The binder covers a patch of bacterial pyridoxamine 5'-phosphate oxidase where a short helix and the loop after it lie beside several beta strands. Leucines and a methionine make part of this surface hydrophobic, with polar and charged side chains around them.

Target sequence: MKLEQYFATTKGTGVMATCDGKGEVNTAIYSRPHVLGKDEVAFIMLDRRSHANLMENQQACYLFLEEGHAYQGLRLYMSFLDENTDQELIRSMSRRPKRPDEGEQEKKFLVRFRVNKVLNLLGGEQKTLE

Starting nanobody (VHH) sequence: QVQLQESGGGLVQPGGSLRLSCTASESILRLLVMGWYRQISGKERELVARIAISSGVTDYSDSVKGRFTITRDNTKNTVYLQMNSLKRGDTAVYYCNAKAFVRGESESIWGQGTQVTVSS

Here is the predicted structure of the unmutated complex.
Amino acid sequence: MKLEQYFATTKGTGVMATCDGKGEVNTAIYSRPHVLGKDEVAFIMLDRRSHANLMENQQACYLFLEEGHAYQGLRLYMSFLDENTDQELIRSMSRRPKRPDEGEQEKKFLVRFRVNKVLNLLGGEQKTLE
Amino acid sequence: QVQLQESGGGLVQPGGSLRLSCTASESILRLLVMGWYRQISGKERELVARIAISSGVTDYSDSVKGRFTITRDNTKNTVYLQMNSLKRGDTAVYYCNAKAFVRGESESIWGQGTQVTVSS
């Protein structure tokens, strides 16, 4: 499957799972990723629990539930690669101007991930990336 | 090194239209944001329009909203600026710009520029 095409045409709700160095799990809502290549994505993240966890443990899972009636979607298993802190660039990429709980000058991170594995939301069927 | 090639500039009467094109030498998926800046003679280069390549989110300067439209074709590695209802004040050199992801800070890539002249 082509992630760029999928996320360009598919709406839904995303949840990112992370854990700290001790294995304590956190989940948070994240909009669809910015696709950078067949197996690379980026997310805009605030300096909160999910981002702090990635600094200790570089693995994440992004669960994406498609809008609609069929309980369809994906799970992206991802590894942290690096990050960019250019605030103007990040603002220009944002689908939303501001979150309800976001501070006016709260620092953002554009975090790049390798997508290691993609599963269907239900059933666990693995999708081949192209 | 990614290279940007602009085309589509020229001379047009007030109220007319032009379409600018900017083609990248490589896939634009690795270019986070592409867009157009312009330099009006005697002034600093200013944002005209930009588009996030993955999401399609757009941003326009107030002076061009409702008249200019930026679009992208990821399969052709090209962004377009449709310029309608052109005014004499739109006369400028128009530069294509791209921002590539690098660790820490973004790097700007610039085209050579294309002249747009709105004159009766």
């Amino acid at each position: 499957m082509k992630l760029e095409q999928y996320f360009a045409t598919t709406k839904g709700t995303g949840v990112m799972a992370t854990c700290d160095g001790k294995g304590e799990v956190n989940t948070a809502i994240y909009s669809r990723p910015h696709v950078l290549g067949k197996d690379e994505v980026a997310f805009i993240m605030l300096d909160r629990r999910s981002h702090a966890n990635l600094m200790e443990n570089q693995q994440a899972c992004y669960l994406f539930l498609e809008e609609g009636h069929a309980y369809q979607g994906l799970r992206l298993y991802m590894s942290f690669l690096d990050e960019n802190t250019d605030q103007e660039l990040i603002r220009s990429m944002s689908r939303r101007p501001k979150r309800p709980d976001e501070g006016e000058q709260e620092k953002k991170f554009l975090v790049r991930f390798r997508v290691n594995k993609v599963l269907n939301l239900l059933g666990g069927e693995q999708k081949t990336l192209e | 090194q990614v290279q940007l090639q602009e085309s589509g500039g020229g001379l047009v009467q007030p109220g007319g239209s032009l379409r600018l094109s900017c083609t990248a030498s490589e896939s634009i998926l690795r270019l986070l944001v592409m867009g157009w800046y312009r330099q009006i003679s005697g002034k600093e280069r200013e944002l005209v329009a930009r588009i996030a390549i993955s999401s399609g989110v757009t941003d326009y300067s107030d002076s061009v909203k409702g008249r200019f439209t930026i679009t992208r074709d990821n399969t052709k590695n090209t962004v377009y600026l449709q310029m309608n209802s052109l005014k004499r004040g739109d006369t400028a050199v128009y530069y294509c710009n791209a921002k590539a992801f690098v660790r820490g800070e973004s790097e700007s890539i610039w085209g050579q520029g294309t002249q747009v002249t709105v004159s009766s």

Every structure and binding effect described here is a computed prediction, not a measurement. Numbering is sequential along each chain, without an antibody scheme.

Initially, the binder's CDR1 lies against target L89 and M93, CDR2 reaches target H34, S92 and R95, and CDR3 runs along target D82 to D86. At each step, a script mutates the incumbent, the best design so far.

## Step 1: L32Y and D59Y

In CDR1, L32 rests on target L89 and M93, while D59 in CDR2 only grazes target R91. Honestly, the L32Y/D59Y mutant looks like a large step backward in predicted binding, and it is dropped. It cannot be placed reliably on the target. Tyrosine may be too bulky or polar at position 32, but the two mutations cannot be separated here.

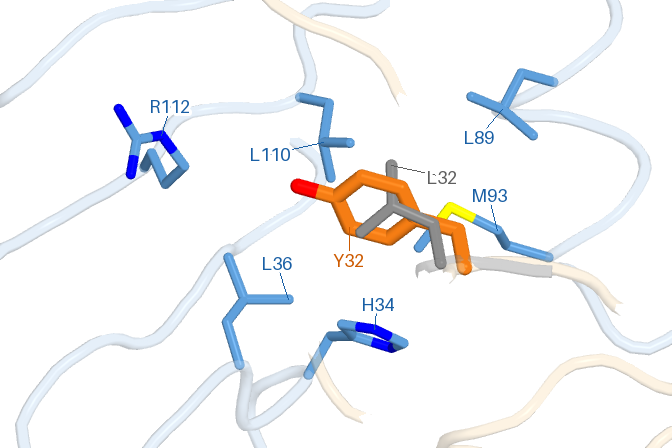
L32Y near target L36, L89, M93 and L110, with the old side chain gray, the new one orange and target residues blue. Dashes in these pictures mark polar contacts in a single prediction; the text counts only contacts that most of the models share.

## Step 2: R50I

R50 in CDR2 forms a salt bridge with target E88 and leans on S92, but also sits near the target's positive R91. The predicted outcome of R50I for engagement of the target is essentially no change, so arginine stays. Isoleucine merely brushes target S92. Losing an attraction and a repulsion together may roughly cancel out.

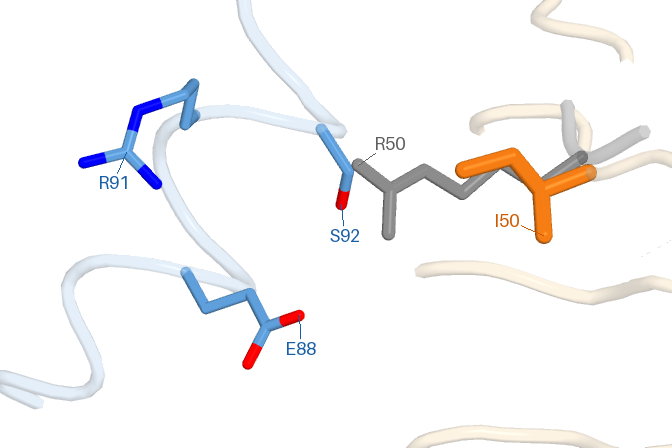
R50I beside target E88, R91 and S92.

## Step 3: F101K

F101 in CDR3 lies across target D82, E83, N84, L110 and R112. When F101K is introduced into the incumbent, modelled binding declines sharply, and the mutation is discarded. No dependable bound arrangement emerges. Despite the nearby acids, lysine probably fits poorly because it brings a positive charge toward target R112 and the hydrophobic L110.

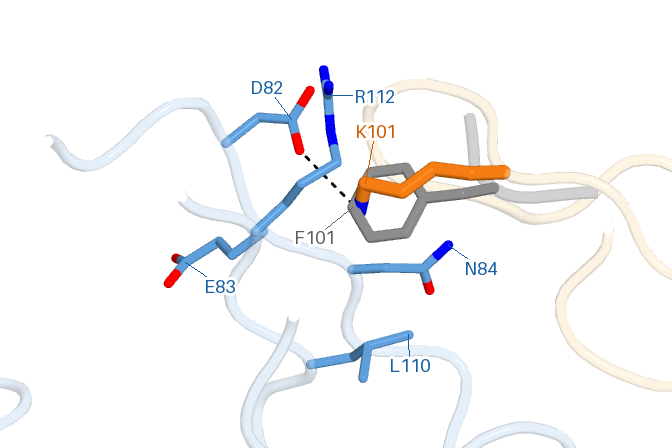
F101K among target D82, E83, N84, L110 and R112.

## Step 4: L31F and V102S

L31 in CDR1 has no lasting target contact, and V102 in CDR3 hydrogen-bonds to target N84 through its backbone. In the prediction, the double mutant looks like a wash and is not kept.

F31 finds no steady partner either, and S102 retains the backbone bond, which needs no particular side chain. Binder R30 loses both its salt bridge to target E40 and its proximity to target R112, and binder S106 loses its bond to target N84, without evident net cost.

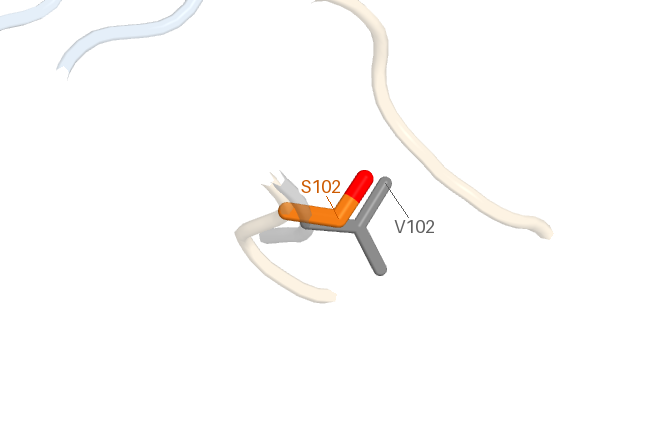
V102S, with no target residue close enough to be drawn.

## Step 5: S106V

S106 in CDR3 hydrogen-bonds to target N84 and D86. The computed outcome of S106V is an improvement in engagement, making this the new incumbent.

Valine settles against target N84 and L89, and the backbone of binder G104 gains hydrogen bonds to target D82 and N84. A compact hydrophobic group beside the leucine seems to seat the loop better than the hydroxyl does.

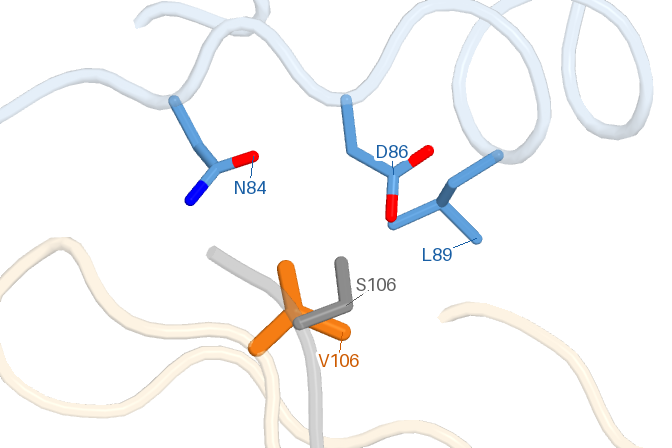
S106V beside target N84, D86 and L89.

## Step 6: V106L

The binder's new V106 touches target N84 and L89. With V106L, predicted binding falls steeply, so valine stays. The model finds no convincing placement for the mutant. Since both residues are hydrophobic, shape is the likely problem: leucine reaches farther and may push the loop away.

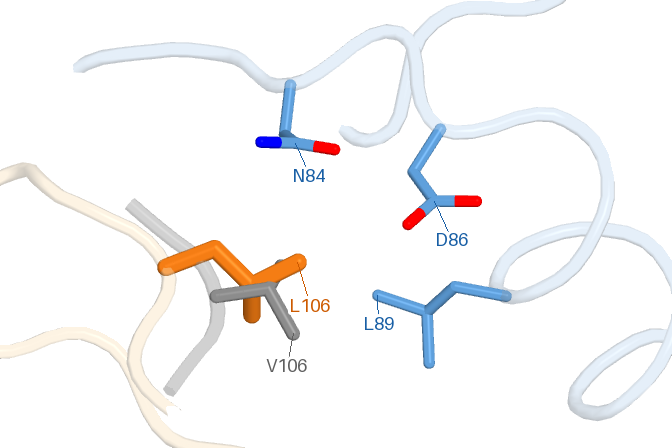
V106L beside target N84, D86 and L89.

## Step 7: A52I

A52 in CDR2 makes only glancing contact with target S92 and M93. The A52I mutant looks like a step backward in the model and is set aside.

Isoleucine does press against target M93, but binder R50 loses target E88 and S92, and binder S54 switches its hydrogen bond from the target's V35 backbone to H34. The extra bulk plausibly disturbs how CDR2 sits.

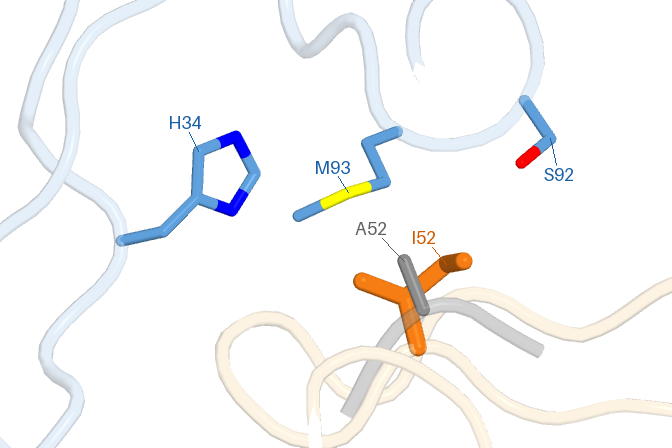
A52I near target H34, S92 and M93.

## Step 8: S54P and V106T

S54 in CDR2 touches target H34 and bonds to the V35 backbone, while binder V106 meets target N84 and L89. The expected outcome of this pair is a loss of engagement, and neither is kept.

P54 contacts target H34 and L36 but lacks the hydrogen bond. T106 bonds to target N84 and D86 and still touches L89, while binder G104 loses its bond to target N84. Either a stiffer CDR2 or renewed polarity at 106 could be responsible.

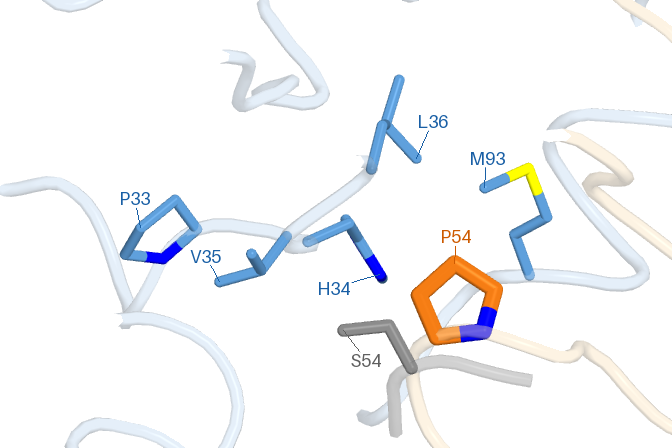
S54P near target H34, V35, L36 and M93.

## Step 9: V102S

In the present incumbent, V102 has no persistent contact with the target. When V102S is introduced alone, predicted binding holds steady, and valine remains. Serine skims target D82 and R112, and the backbone of binder R103 gains a bond to target D82. As in step 4, this side chain appears to matter little.

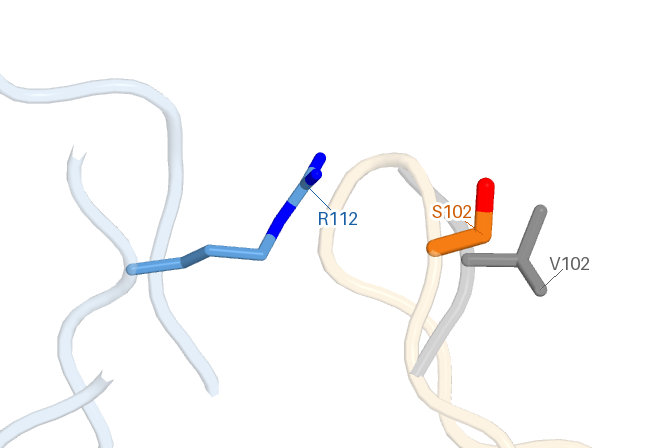
V102S near target R112.

## Step 10: G104P

G104 in CDR3 uses its backbone to bond with target D82 and N84. Frankly, the G104P mutant looks like a major setback for predicted binding, and it is rejected. There is no trustworthy complex to inspect, but proline removes the backbone NH and restricts the loop's geometry, either of which could break those bonds.

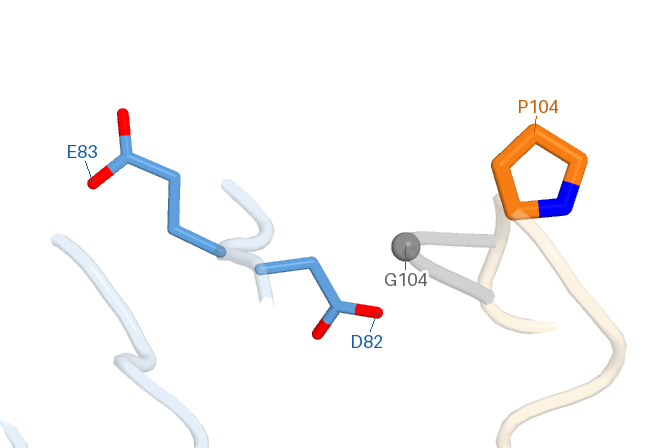
G104P beside target D82 and E83.

## Step 11: E105P

Next along CDR3, E105 only just reaches target N84. The modelled outcome of E105P is a large loss of engagement, so the incumbent stands.

Proline makes no stable target contact. Binder G104 loses its bond to target N84, and binder F101 trades target E83 for L36. A residue with little contact of its own can apparently matter through the backbone shape it allows its neighbours.

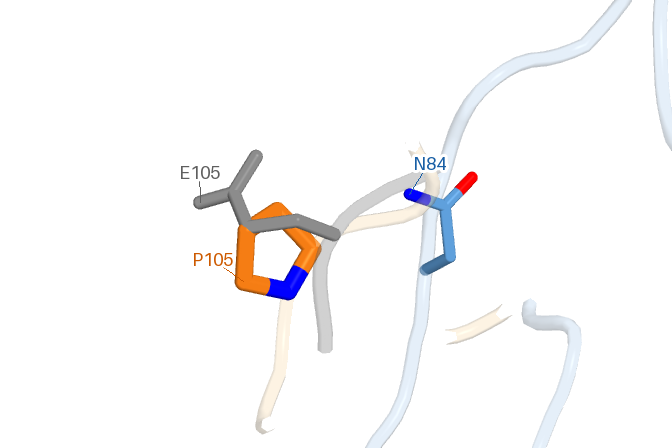
E105P near target N84.

## Step 12: L32K

Binder L32 now nestles among target L36, L89, M93 and L110. When L32K enters the incumbent, computed binding drops heavily, and leucine is retained. The mutant has no reliable docked position. Burying a charge among these hydrophobic residues is probably costly, and the earlier tyrosine result is also compatible with a snug, nonpolar site.

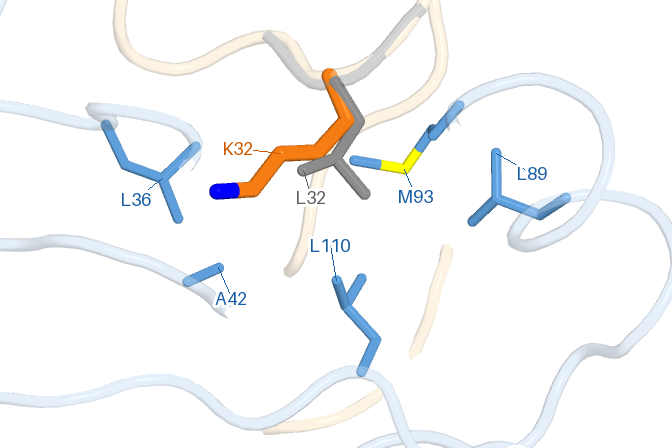
L32K laid onto the earlier design's pose, among target L36, A42, L89, M93 and L110.

## Step 13: G104V

Binder G104 still holds target D82 and N84 through its backbone. The G104V mutant looks far worse in the prediction and is dropped. Again, its placement is uncertain. Valine keeps the NH that proline lacks, so the two results together suggest that the loop needs glycine's small size or unusual backbone freedom.

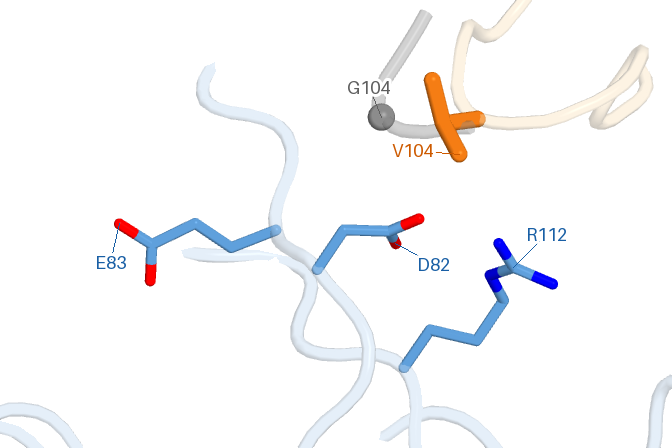
G104V near target D82, E83 and R112.

## Step 14: S55N

S55 in CDR2 lies against target R95. For predicted engagement, the outcome of S55N is a gain, and it joins S106V in the incumbent.

Asparagine hydrogen-bonds to the backbone of target M93, while its own backbone bonds to target R95. Binder S54 also exchanges its bond to target V35 for one to H34. The longer amide seems well suited to reaching exposed backbone where the target's helix ends.

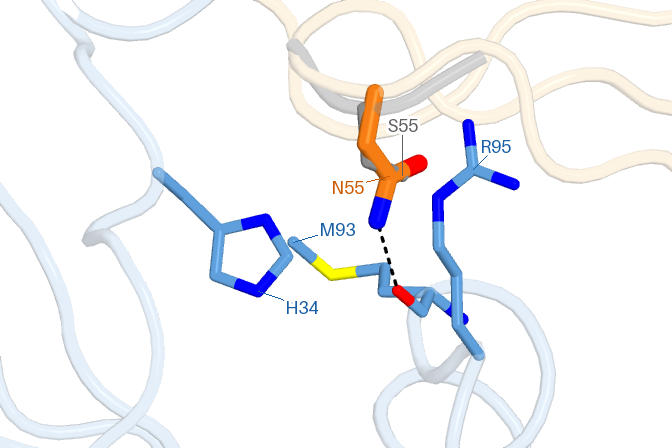
S55N near target H34, M93 and R95.

## Step 15: V57S

V57 in CDR2 rests against target S94 and R95. Once V57S is introduced, modelled binding declines, so valine stays.

Serine gains a hydrogen bond to the target's S94 backbone, but binder N55 loses its bond to target R95, and binder A52 loses its packing against target M93. Valine's bulk probably supports the surrounding loop in a way the new bond cannot replace.

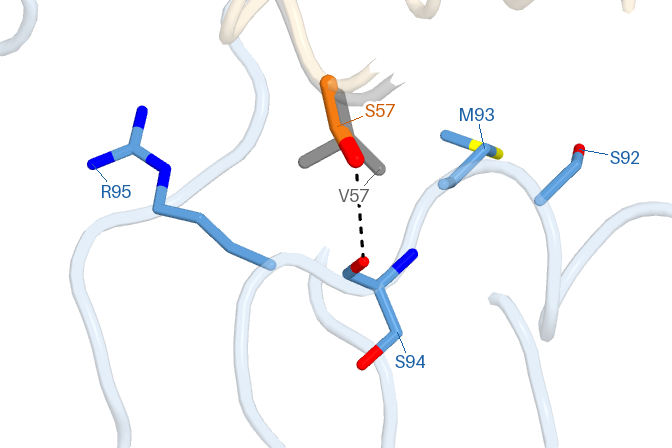
V57S beside target S92, M93, S94 and R95.

## Step 16: L29I and F101M

L29 in CDR1 touches target E4, and binder F101 spans target D82, E83, N84, L110 and R112. The double mutant looks like an improvement in predicted binding and becomes the incumbent.

I29 keeps target E4 and adds L36. M101 preserves the ring's contacts except target L110, while binder K99 leaves target L89. The added hydrophobic contact or methionine's flexibility could explain the gain, but neither mutation is tested alone.

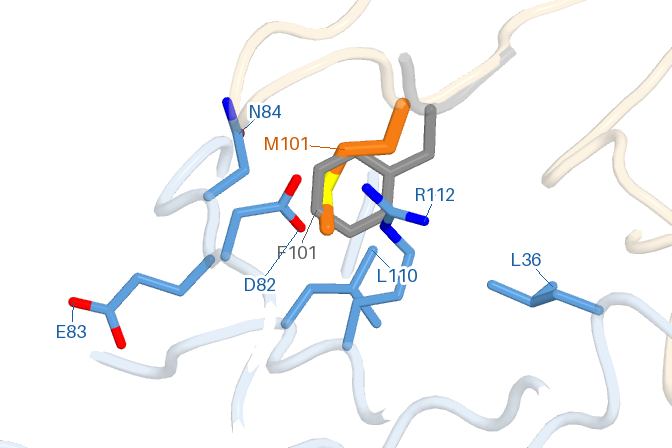
F101M among target L36, D82, E83, N84, L110 and R112.

## Step 17: I29P and R30K

In CDR1, I29 contacts target E4 and L36, while R30 now only grazes that leucine. The computed outcome of this pair is a severe loss of engagement, and both are discarded.

P29 has no steady hold on the target. K30 forms a salt bridge with target E40 but also lies against the positive target R112. Lost packing, a constrained backbone and charge repulsion could each contribute.

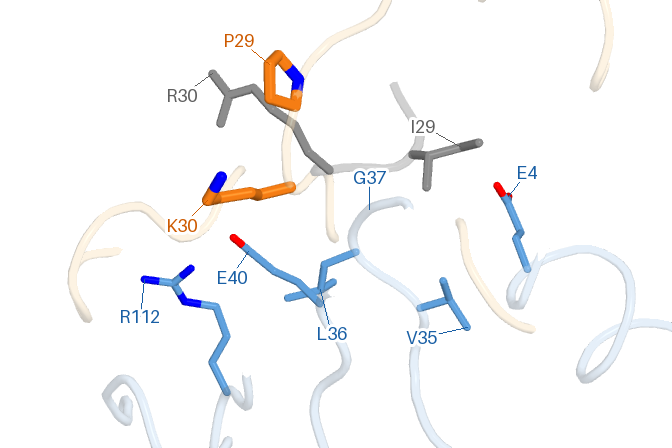
I29P and R30K near target E4, L36, E40 and R112.

## Step 18: R30G

Binder R30 has just its faint contact with target L36. When R30G is introduced, predicted binding weakens, and arginine is kept.

Glycine brushes the same residue, but binder I29 loses target L36, and binder M101 trades target R112 for L110. Binder V33 and D59 gain contacts with target M93 and S92, respectively. These mixed changes do not clearly explain the decline, though glycine may loosen CDR1.

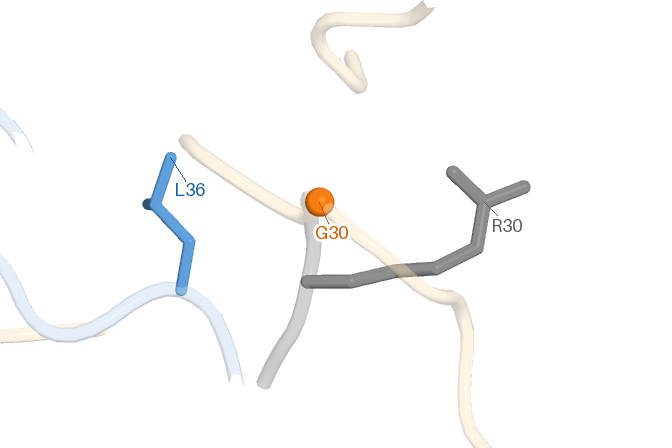
R30G beside target L36.

## What this target wants

The best design overall comes from step 16 and carries L29I, S55N, F101M and S106V. It is predicted to bind far better than the start, with a confidently modelled interface.

Final sequence: QVQLQESGGGLVQPGGSLRLSCTASESIIRLLVMGWYRQISGKERELVARIAISNGVTDYSDSVKGRFTITRDNTKNTVYLQMNSLKRGDTAVYYCNAKAMVRGEVESIWGQGTQVTVSS

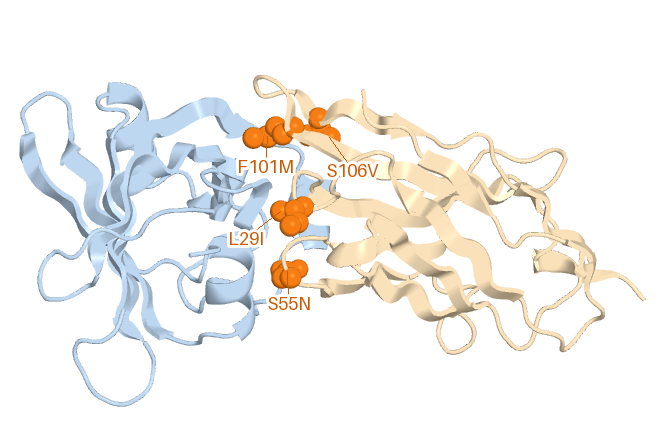
The final complex, with the target pale blue, the binder pale orange and side chains that differ from the start as orange spheres.

The predictions favor aliphatic side chains over the target's L36, L89, M93 and L110, supplied by binder I29, L32, V33, A52 and V106. Fit matters as much as hydrophobicity: alanine is preferred to isoleucine at 52, and valine to serine or leucine at 106. Binder position 101 suits a large nonpolar residue, with methionine favored when paired with I29.

Around that patch, the predictions favor hydrogen bonds involving backbone. Binder G104 holds target D82 and N84, and an asparagine at binder position 55 engages target M93 and R95, with V57 packed alongside and S54 bonding to target H34. Binder positions 31, 50 and 102 tolerate the substitutions tried.

The models argue against lysine at binder positions 32 and 101, replacing G104, proline at 105, glycine at 30 and serine at 57. Prolines at 29 and 54 and tyrosine at 32 are suspect, though seen only in paired mutations. A new hydrogen bond or salt bridge is not enough to improve predicted binding in the mutants that give up neighbouring packing to get it.